# Shaping a minibinder against an Agenet domain

A phenylalanine on a loop stands out at this binding site, beside strands that mix valines and a leucine with polar and charged side chains. The target is an Agenet domain-containing protein from rosids, and the binder has 89 residues. Every structure and binding effect here is predicted by computation, and none is measured.

Target sequence: MEMEEYNERALVEVANDEDGPNRAWYAAIIVTPVGNKRYLIQYTTMRTDDNSGFFGKVMDTLHIRPRPPDIEVPDQFVMLDQVDAFYKGGWWKGVIIKVLSDDSKYHVYLATHEEMEFKHSELRLHQDWIDGKWTKPSPGMVGLGGSDSRSYLPLFDILLLAGD

Starting binder: MTQEEVFNMVSDLLEERLPDYAHILDKENSVISVSPIEYPNSPLVVLVYDEEGDALEVFDANYNKLGEFKNVTPEDIYEGIEVAVKELQ

Each mutant is built on and compared with the current lead, the best design so far. Residues belong to the binder unless marked as the target's.

## The binder's sheet and flanking loops

Glu57, on strand 4, only grazes target Pro33 and Val34. What does Glu57→Arg do?

Predicted affinity increases greatly, and this mutant becomes the lead. The binder shifts, and Arg57 hydrogen-bonds to target Thr32 and the backbone of target Pro33. Arginine probably supplies the reach and the hydrogen-bond donors that glutamate lacks.

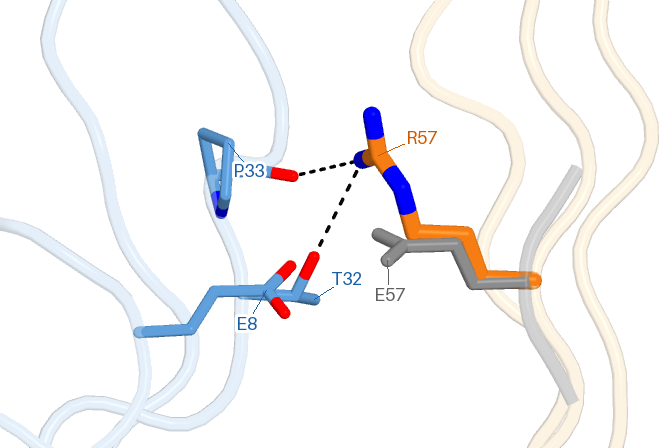
Glu57→Arg, with the old side chain in gray, the new in orange, and target Glu8, Thr32 and Pro33 in blue. Here and below, any dashes link polar atoms that lie close in one sampled model; the text counts only contacts that most of the models share.

Tyr63, in a loop, rests against target Val31, Leu40, Gln42 and Gly56. Glu52 hydrogen-bonds to the backbone of target Asn36, while Val46 and Asp50 make marginal contact. How does Val46→Ser + Asp50→Asn + Glu52→Asn + Tyr63→Glu fare?

The modelled interface deteriorates sharply, and the binder cannot be placed reliably. A charge on that largely nonpolar patch is a plausible cause, though no swap is isolated.

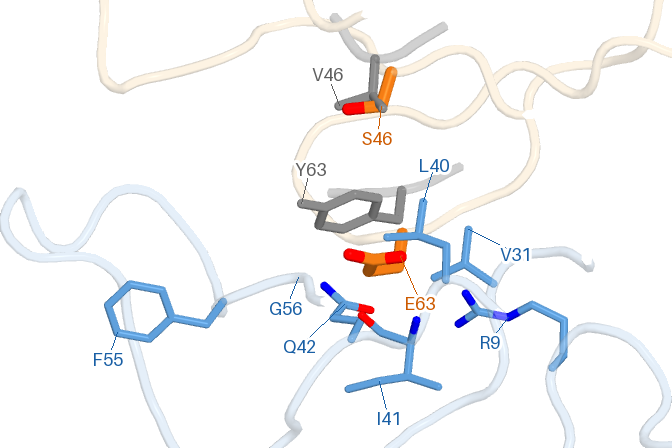
Tyr63→Glu and Val46→Ser, overlaid on the earlier pose near target Val31, Leu40 and Gln42.

Loop residue Asn29 hydrogen-bonds to target Arg38 and leans on target Val58. Asp50 brushes the target, while Ser30 and Asn71 have no regular partner there. What follows from Asn29→Asp + Ser30→Ala + Asp50→Asn + Asn71→Asp?

The mutant is predicted to bind more weakly. Asp29 forms a salt bridge with target Arg38 and Asn50 stays peripheral, so the contacts leave the loss unexplained.

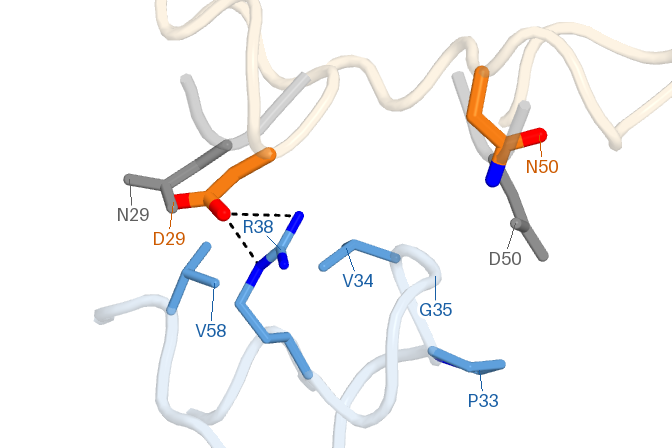
Asn29→Asp and Asp50→Asn, with target Val34, Gly35, Arg38 and Val58.

Glu52 bonds to target Asn36, and Tyr63 covers the patch around target Leu40. What about Glu52→Asp + Tyr63→Val?

Predicted affinity is about unchanged, and the lead stays. Asp52 keeps the backbone bond. In a shifted pose, Val63 meets target Val31, Gln42, Phe54 and Phe55, while Pro43 and Val46 also reach target Phe54. This repacking may compensate for the missing ring.

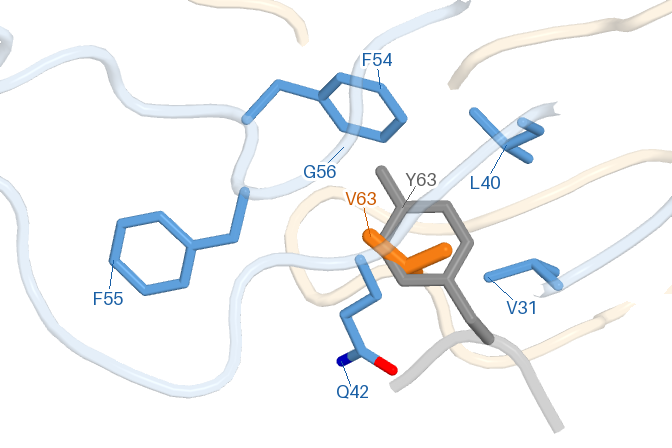
Tyr63→Val among target Val31, Leu40, Gln42 and Phe54.

Phe59, on strand 4, lies against target Val31 and Thr32. Asn29 and Glu52 bond to target Arg38 and Asn36, and Asp50 skims target Gly35. What comes of Asn29→Glu + Asp50→Trp + Glu52→Leu + Phe59→Met?

The modelled interaction gets much weaker. Trp50 settles on target Val34 and Gly35, but both hydrogen bonds vanish, Met59 misses target Thr32, and Lys65 loses its salt bridge to target Glu8. Added bulk apparently cannot cover these combined losses.

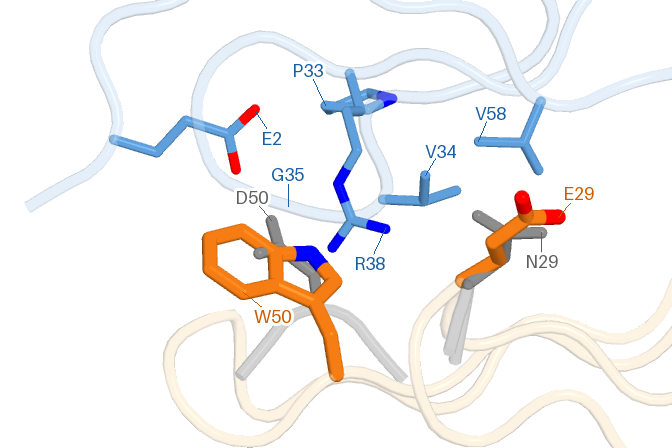
Asp50→Trp and Asn29→Glu, with target Val34, Gly35, Arg38 and Val58.

## Loop contacts around the site

Ser42 hydrogen-bonds to target Asp50. Does Ser42→Asn change anything?

Predicted binding holds level, and the swap is not kept. Asn42 makes no lasting contact, which suggests that this bond contributes little.

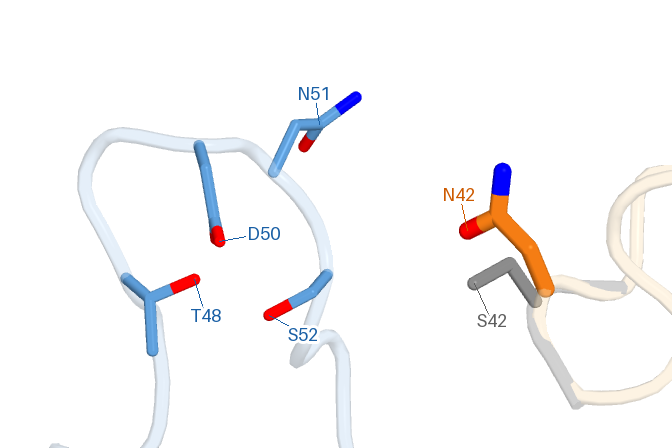
Ser42→Asn beside target Thr48, Asp50 and Ser52.

Ser35, on strand 2, has no stable target contact, whereas Tyr63 presses on target Val31 and Leu40. How does Ser35→Ala + Tyr63→Arg compare?

Predicted affinity decreases steeply. Arg63 hydrogen-bonds to target Gln42 but sits near the positive charge of target Arg9. The binder moves, and Glu28 and Asn29 lose their bonds to target Arg38. Repulsion is a likely contributor, although neither swap is tested alone.

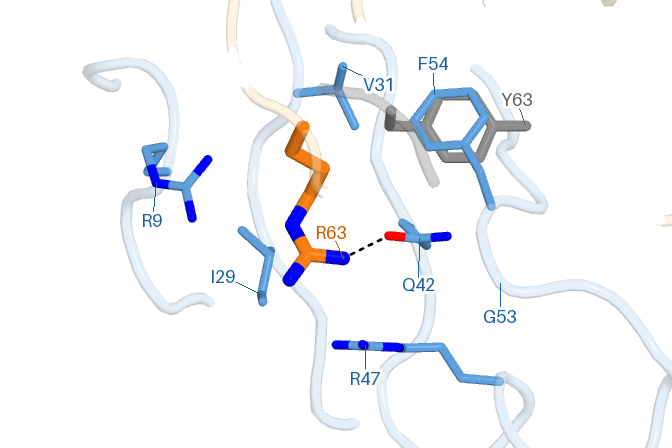
Tyr63→Arg near target Arg9, Ile29, Val31 and Gln42.

Asn29 touches both target Arg38 and Val58. What happens with Asn29→Leu alone?

The modelled interaction gets weaker. Leucine keeps the contact with target Val58, but its side chain cannot hydrogen-bond. A polar group seems to suit the nearby arginine better.

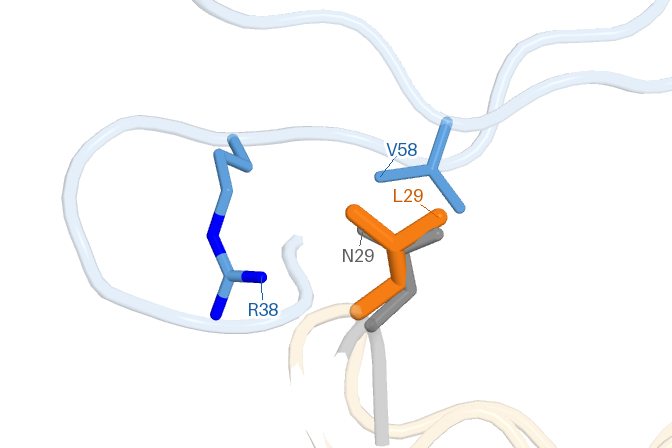
Asn29→Leu beside target Arg38 and Val58.

Ser42 bonds to target Asp50, and Arg57 to target Thr32 and Pro33. What is the effect of Ser42→Asp + Arg57→Ser?

Weaker binding is predicted. Ser57 loses the arginine's contacts, while Asp42 gains backbone hydrogen bonds but approaches the negative charges of target Asp49 and Asp50. Either lost reach or repulsion could be responsible.

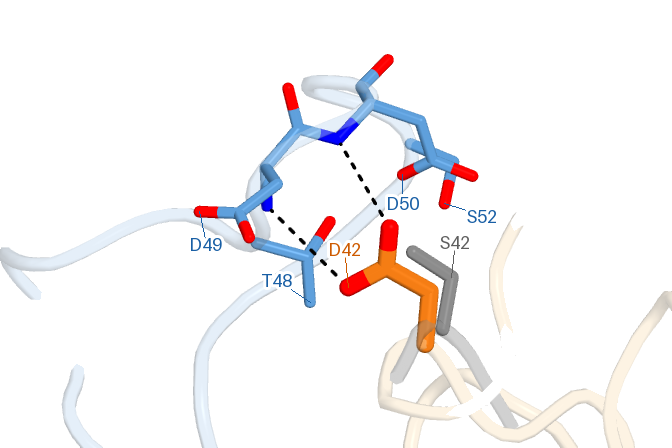
Ser42→Asp near target Thr48, Asp49 and Asp50.

The backbone of Asn62 bonds to target Gln42, and Asn64 has no consistent partner. What does Asn62→Leu + Asn64→Leu bring?

This mutant is predicted to bind more tightly, and both swaps join the lead. Leu62 lies against target Phe54, whose backbone now pairs with that of Ala61, and Leu64 just reaches target Arg9. Covering the aromatic ring may help, but the two swaps are not separated.

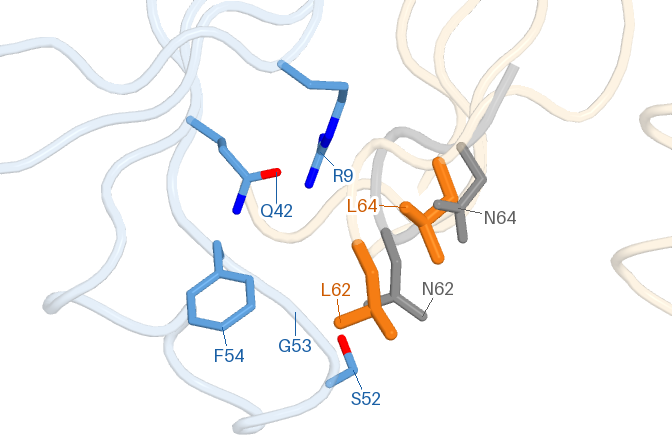
Asn62→Leu + Asn64→Leu, with target Arg9, Gln42 and Phe54.

Leu62 now contacts target Phe54, and Asp50 grazes target Pro33. Where does Asp50→Asn + Leu62→Asn leave the design?

The modelled interface deteriorates. Asn62 regains its bond to target Gln42, but the packing and backbone pairing at target Phe54 disappear, and Asn50 finds no steady partner. Releasing the phenylalanine may be the cost in this background.

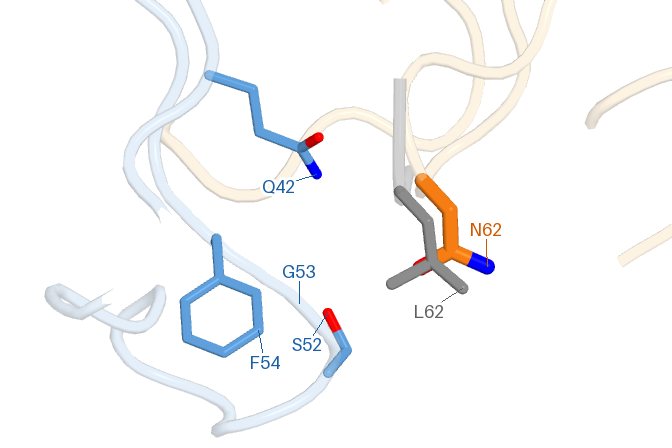
Leu62→Asn near target Gln42 and Phe54.

Tyr39 lies on target Asp49 and Asp50, and Ser42 on target Thr48. Lys70 and Pro74 make no regular contact. What results from Tyr39→Ser + Ser42→Asn + Lys70→Glu + Pro74→Glu?

Predicted affinity hardly moves, so the lead stands. Ser39 lets go, while Asn42 touches target Thr48 and Asp50 and bonds to the backbone of target Asp49. The ring at 39 appears dispensable here.

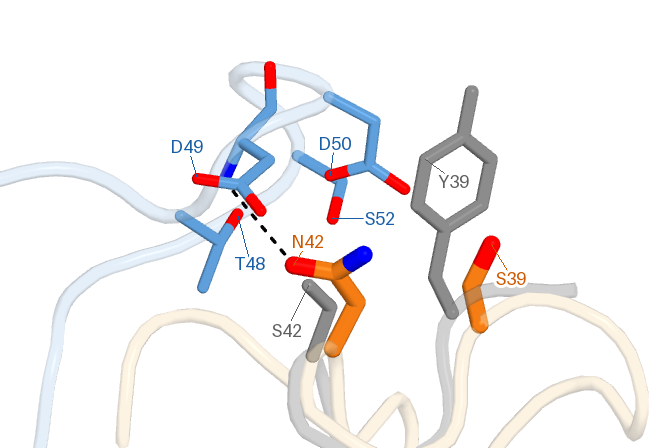
Ser42→Asn and Tyr39→Ser along target Thr48, Asp49 and Asp50.

Asn29 bonds to target Arg38, and Tyr63 now adds a bond to the backbone of target Gly56. Leu44 and Leu64 lightly touch target Ser52 and Arg9. How does Asn29→Ile + Leu44→His + Tyr63→Val + Leu64→Gln perform?

Far weaker binding is predicted, with no dependable pose to inspect. Losing polarity at 29 and the ring at 63 together may be too much, though any of the swaps could contribute.

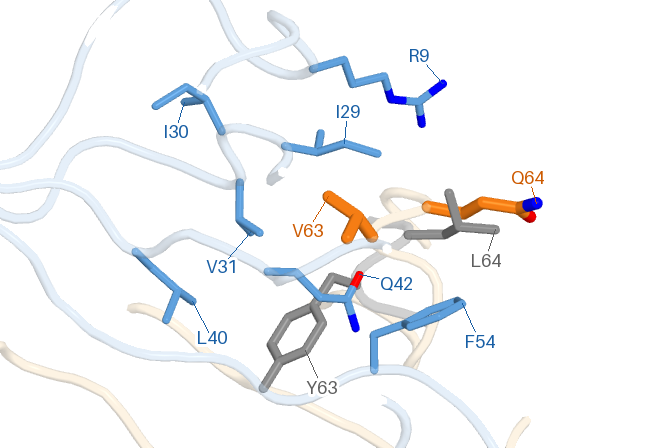
Tyr63→Val and Leu64→Gln, with target Arg9, Val31, Leu40 and Gln42.

Tyr39 rests on the target's acidic loop, and Tyr63 on the patch around target Leu40. What about Tyr39→Ala + Tyr63→Trp?

The modelled interaction gets far weaker. Ala39 loses contact. Trp63 covers the same patch but bonds to the backbone of target Phe54 in place of target Gly56, and Ala61 loses its backbone pairing. Since the mutant with Ser39 is tolerated, the larger ring at 63 is the likelier cause.

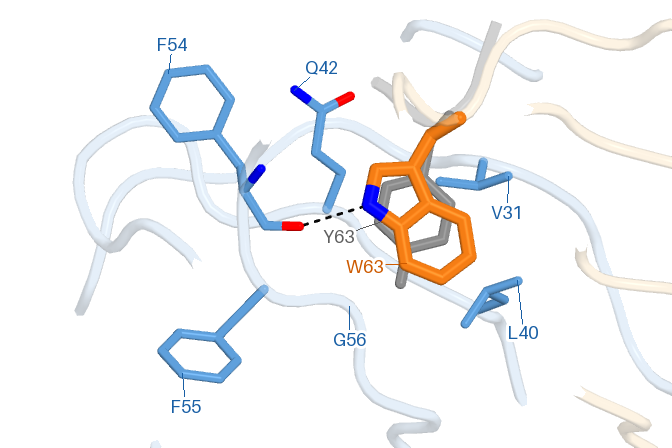
Tyr63→Trp among target Val31, Leu40, Phe54 and Gly56.

Asn29, Ser42 and Tyr63 meet the target around its Arg38, Thr48 and Leu40, while Ser30 has no steady contact. What does Asn29→Asp + Ser30→Ala + Ser42→Asn + Tyr63→Val do?

Predicted affinity decreases greatly, although Asp29 forms a salt bridge with target Arg38 and Asn42 bonds to target Asp50. Val63 reaches only target Val31 and Gln42, and Ala61 and Leu62 release target Phe54. Valine's earlier tolerance may depend on repacking that is absent here.

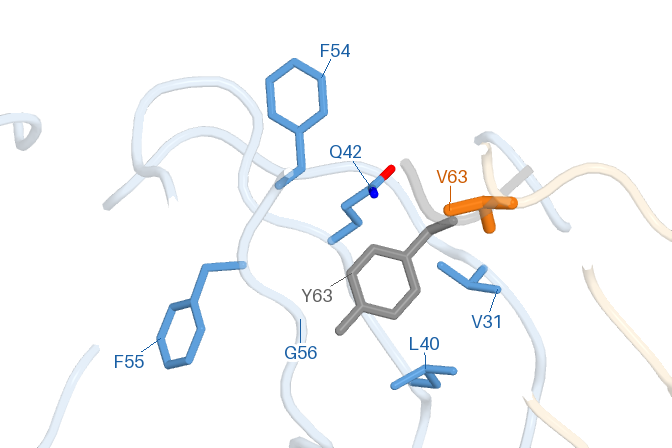
Tyr63→Val near target Val31, Leu40, Gln42 and Phe54.

Tyr39 contacts target Asp49 and Asp50, and Leu62 covers target Phe54. How does Tyr39→Lys + Leu62→Gly turn out?

The mutant is predicted to bind more weakly. Lys39 forms no lasting salt bridge, Gly62 merely brushes target Gln42, and the binder shifts, losing hydrogen bonds to target Arg38. Glycine may loosen the loop as well as remove packing.

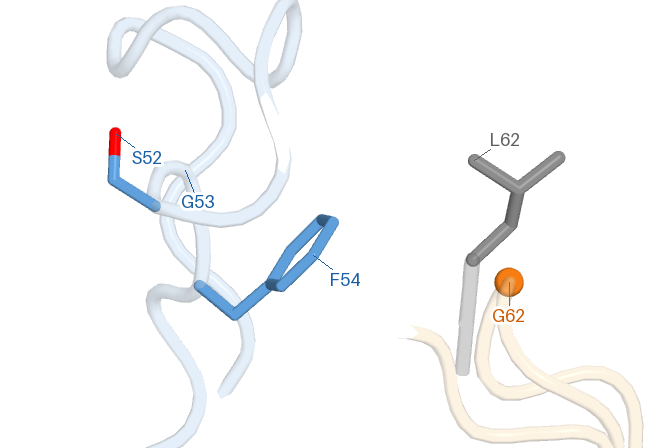
Leu62→Gly beside target Ser52, Gly53 and Phe54.

## Around the target's Pro33 and Phe54

Asp50 skims target Pro33, and Leu62 sits on target Phe54. Loop residue Gly53 and strand 5 residue Leu66 lack steady target contacts. What comes of Asp50→Asn + Gly53→Met + Leu62→Asn + Leu66→Ile?

The modelled interface improves, and all four swaps are kept. Asn50 bonds to the backbone of target Pro33 and lies against target Val34, Met53 grazes that proline, and Glu52 gains contact with target Gly35. Asn62 gives up target Phe54. The swaps at 50 and 62 lower predicted affinity as a pair, so Met53, Ile66 or both make the difference, perhaps by seating the region around Asn50 more closely.

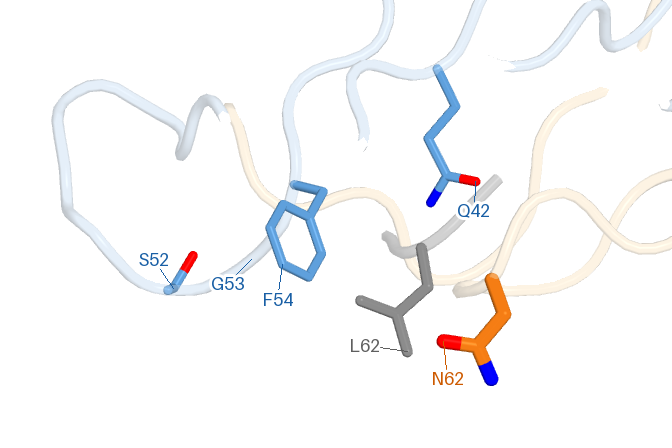
Leu62→Asn, with target Gln42, Ser52, Gly53 and Phe54.

## The whole interface

This last mutant is the best overall and is predicted to bind far more tightly than the start. It carries Asp50→Asn + Gly53→Met + Glu57→Arg + Asn64→Leu + Leu66→Ile, and its interface is modelled with confidence.

Final binder: MTQEEVFNMVSDLLEERLPDYAHILDKENSVISVSPIEYPNSPLVVLVYNEEMDALRVFDANYLKIGEFKNVTPEDIYEGIEVAVKELQ

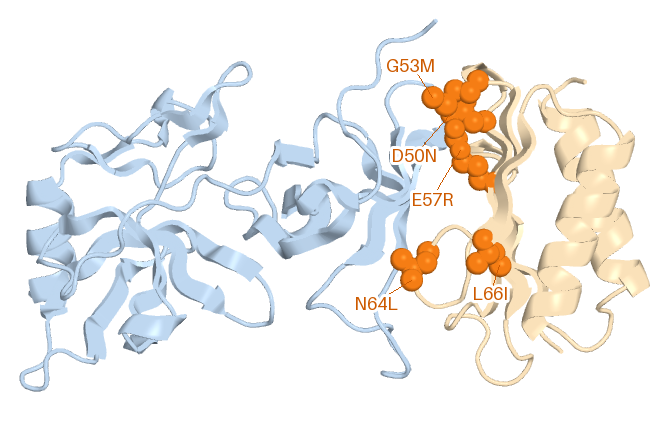
The final complex, with the target pale blue, the binder pale orange and side chains that differ from the start as orange spheres.

The predictions favor arginine at 57, which in the final model bonds to target Thr32 and joins Lys65 in pairing with target Glu8. They favor tyrosine at 63, over target Val31, Leu40, Gln42 and Gly56, with nonpolar Phe59 and Val48 against target Thr32. Small, neutral, polar Asn29 suits the area around target Val58, while Glu28 pairs with target Arg38. Asn50 and Glu52 engage the target's backbone, although Asn50 is favored only in the company of Met53 and Ile66.

Positions 39 and 42 appear more forgiving, and the choice between leucine and asparagine at 62 depends on the other swaps. The predictions argue against charged residues or tryptophan at 63, a short or acidic side chain at 57, and a nonpolar one at 29. Valine at 63 is unreliable, and glycine at 62 or an acid facing the target's acidic loop deserves caution.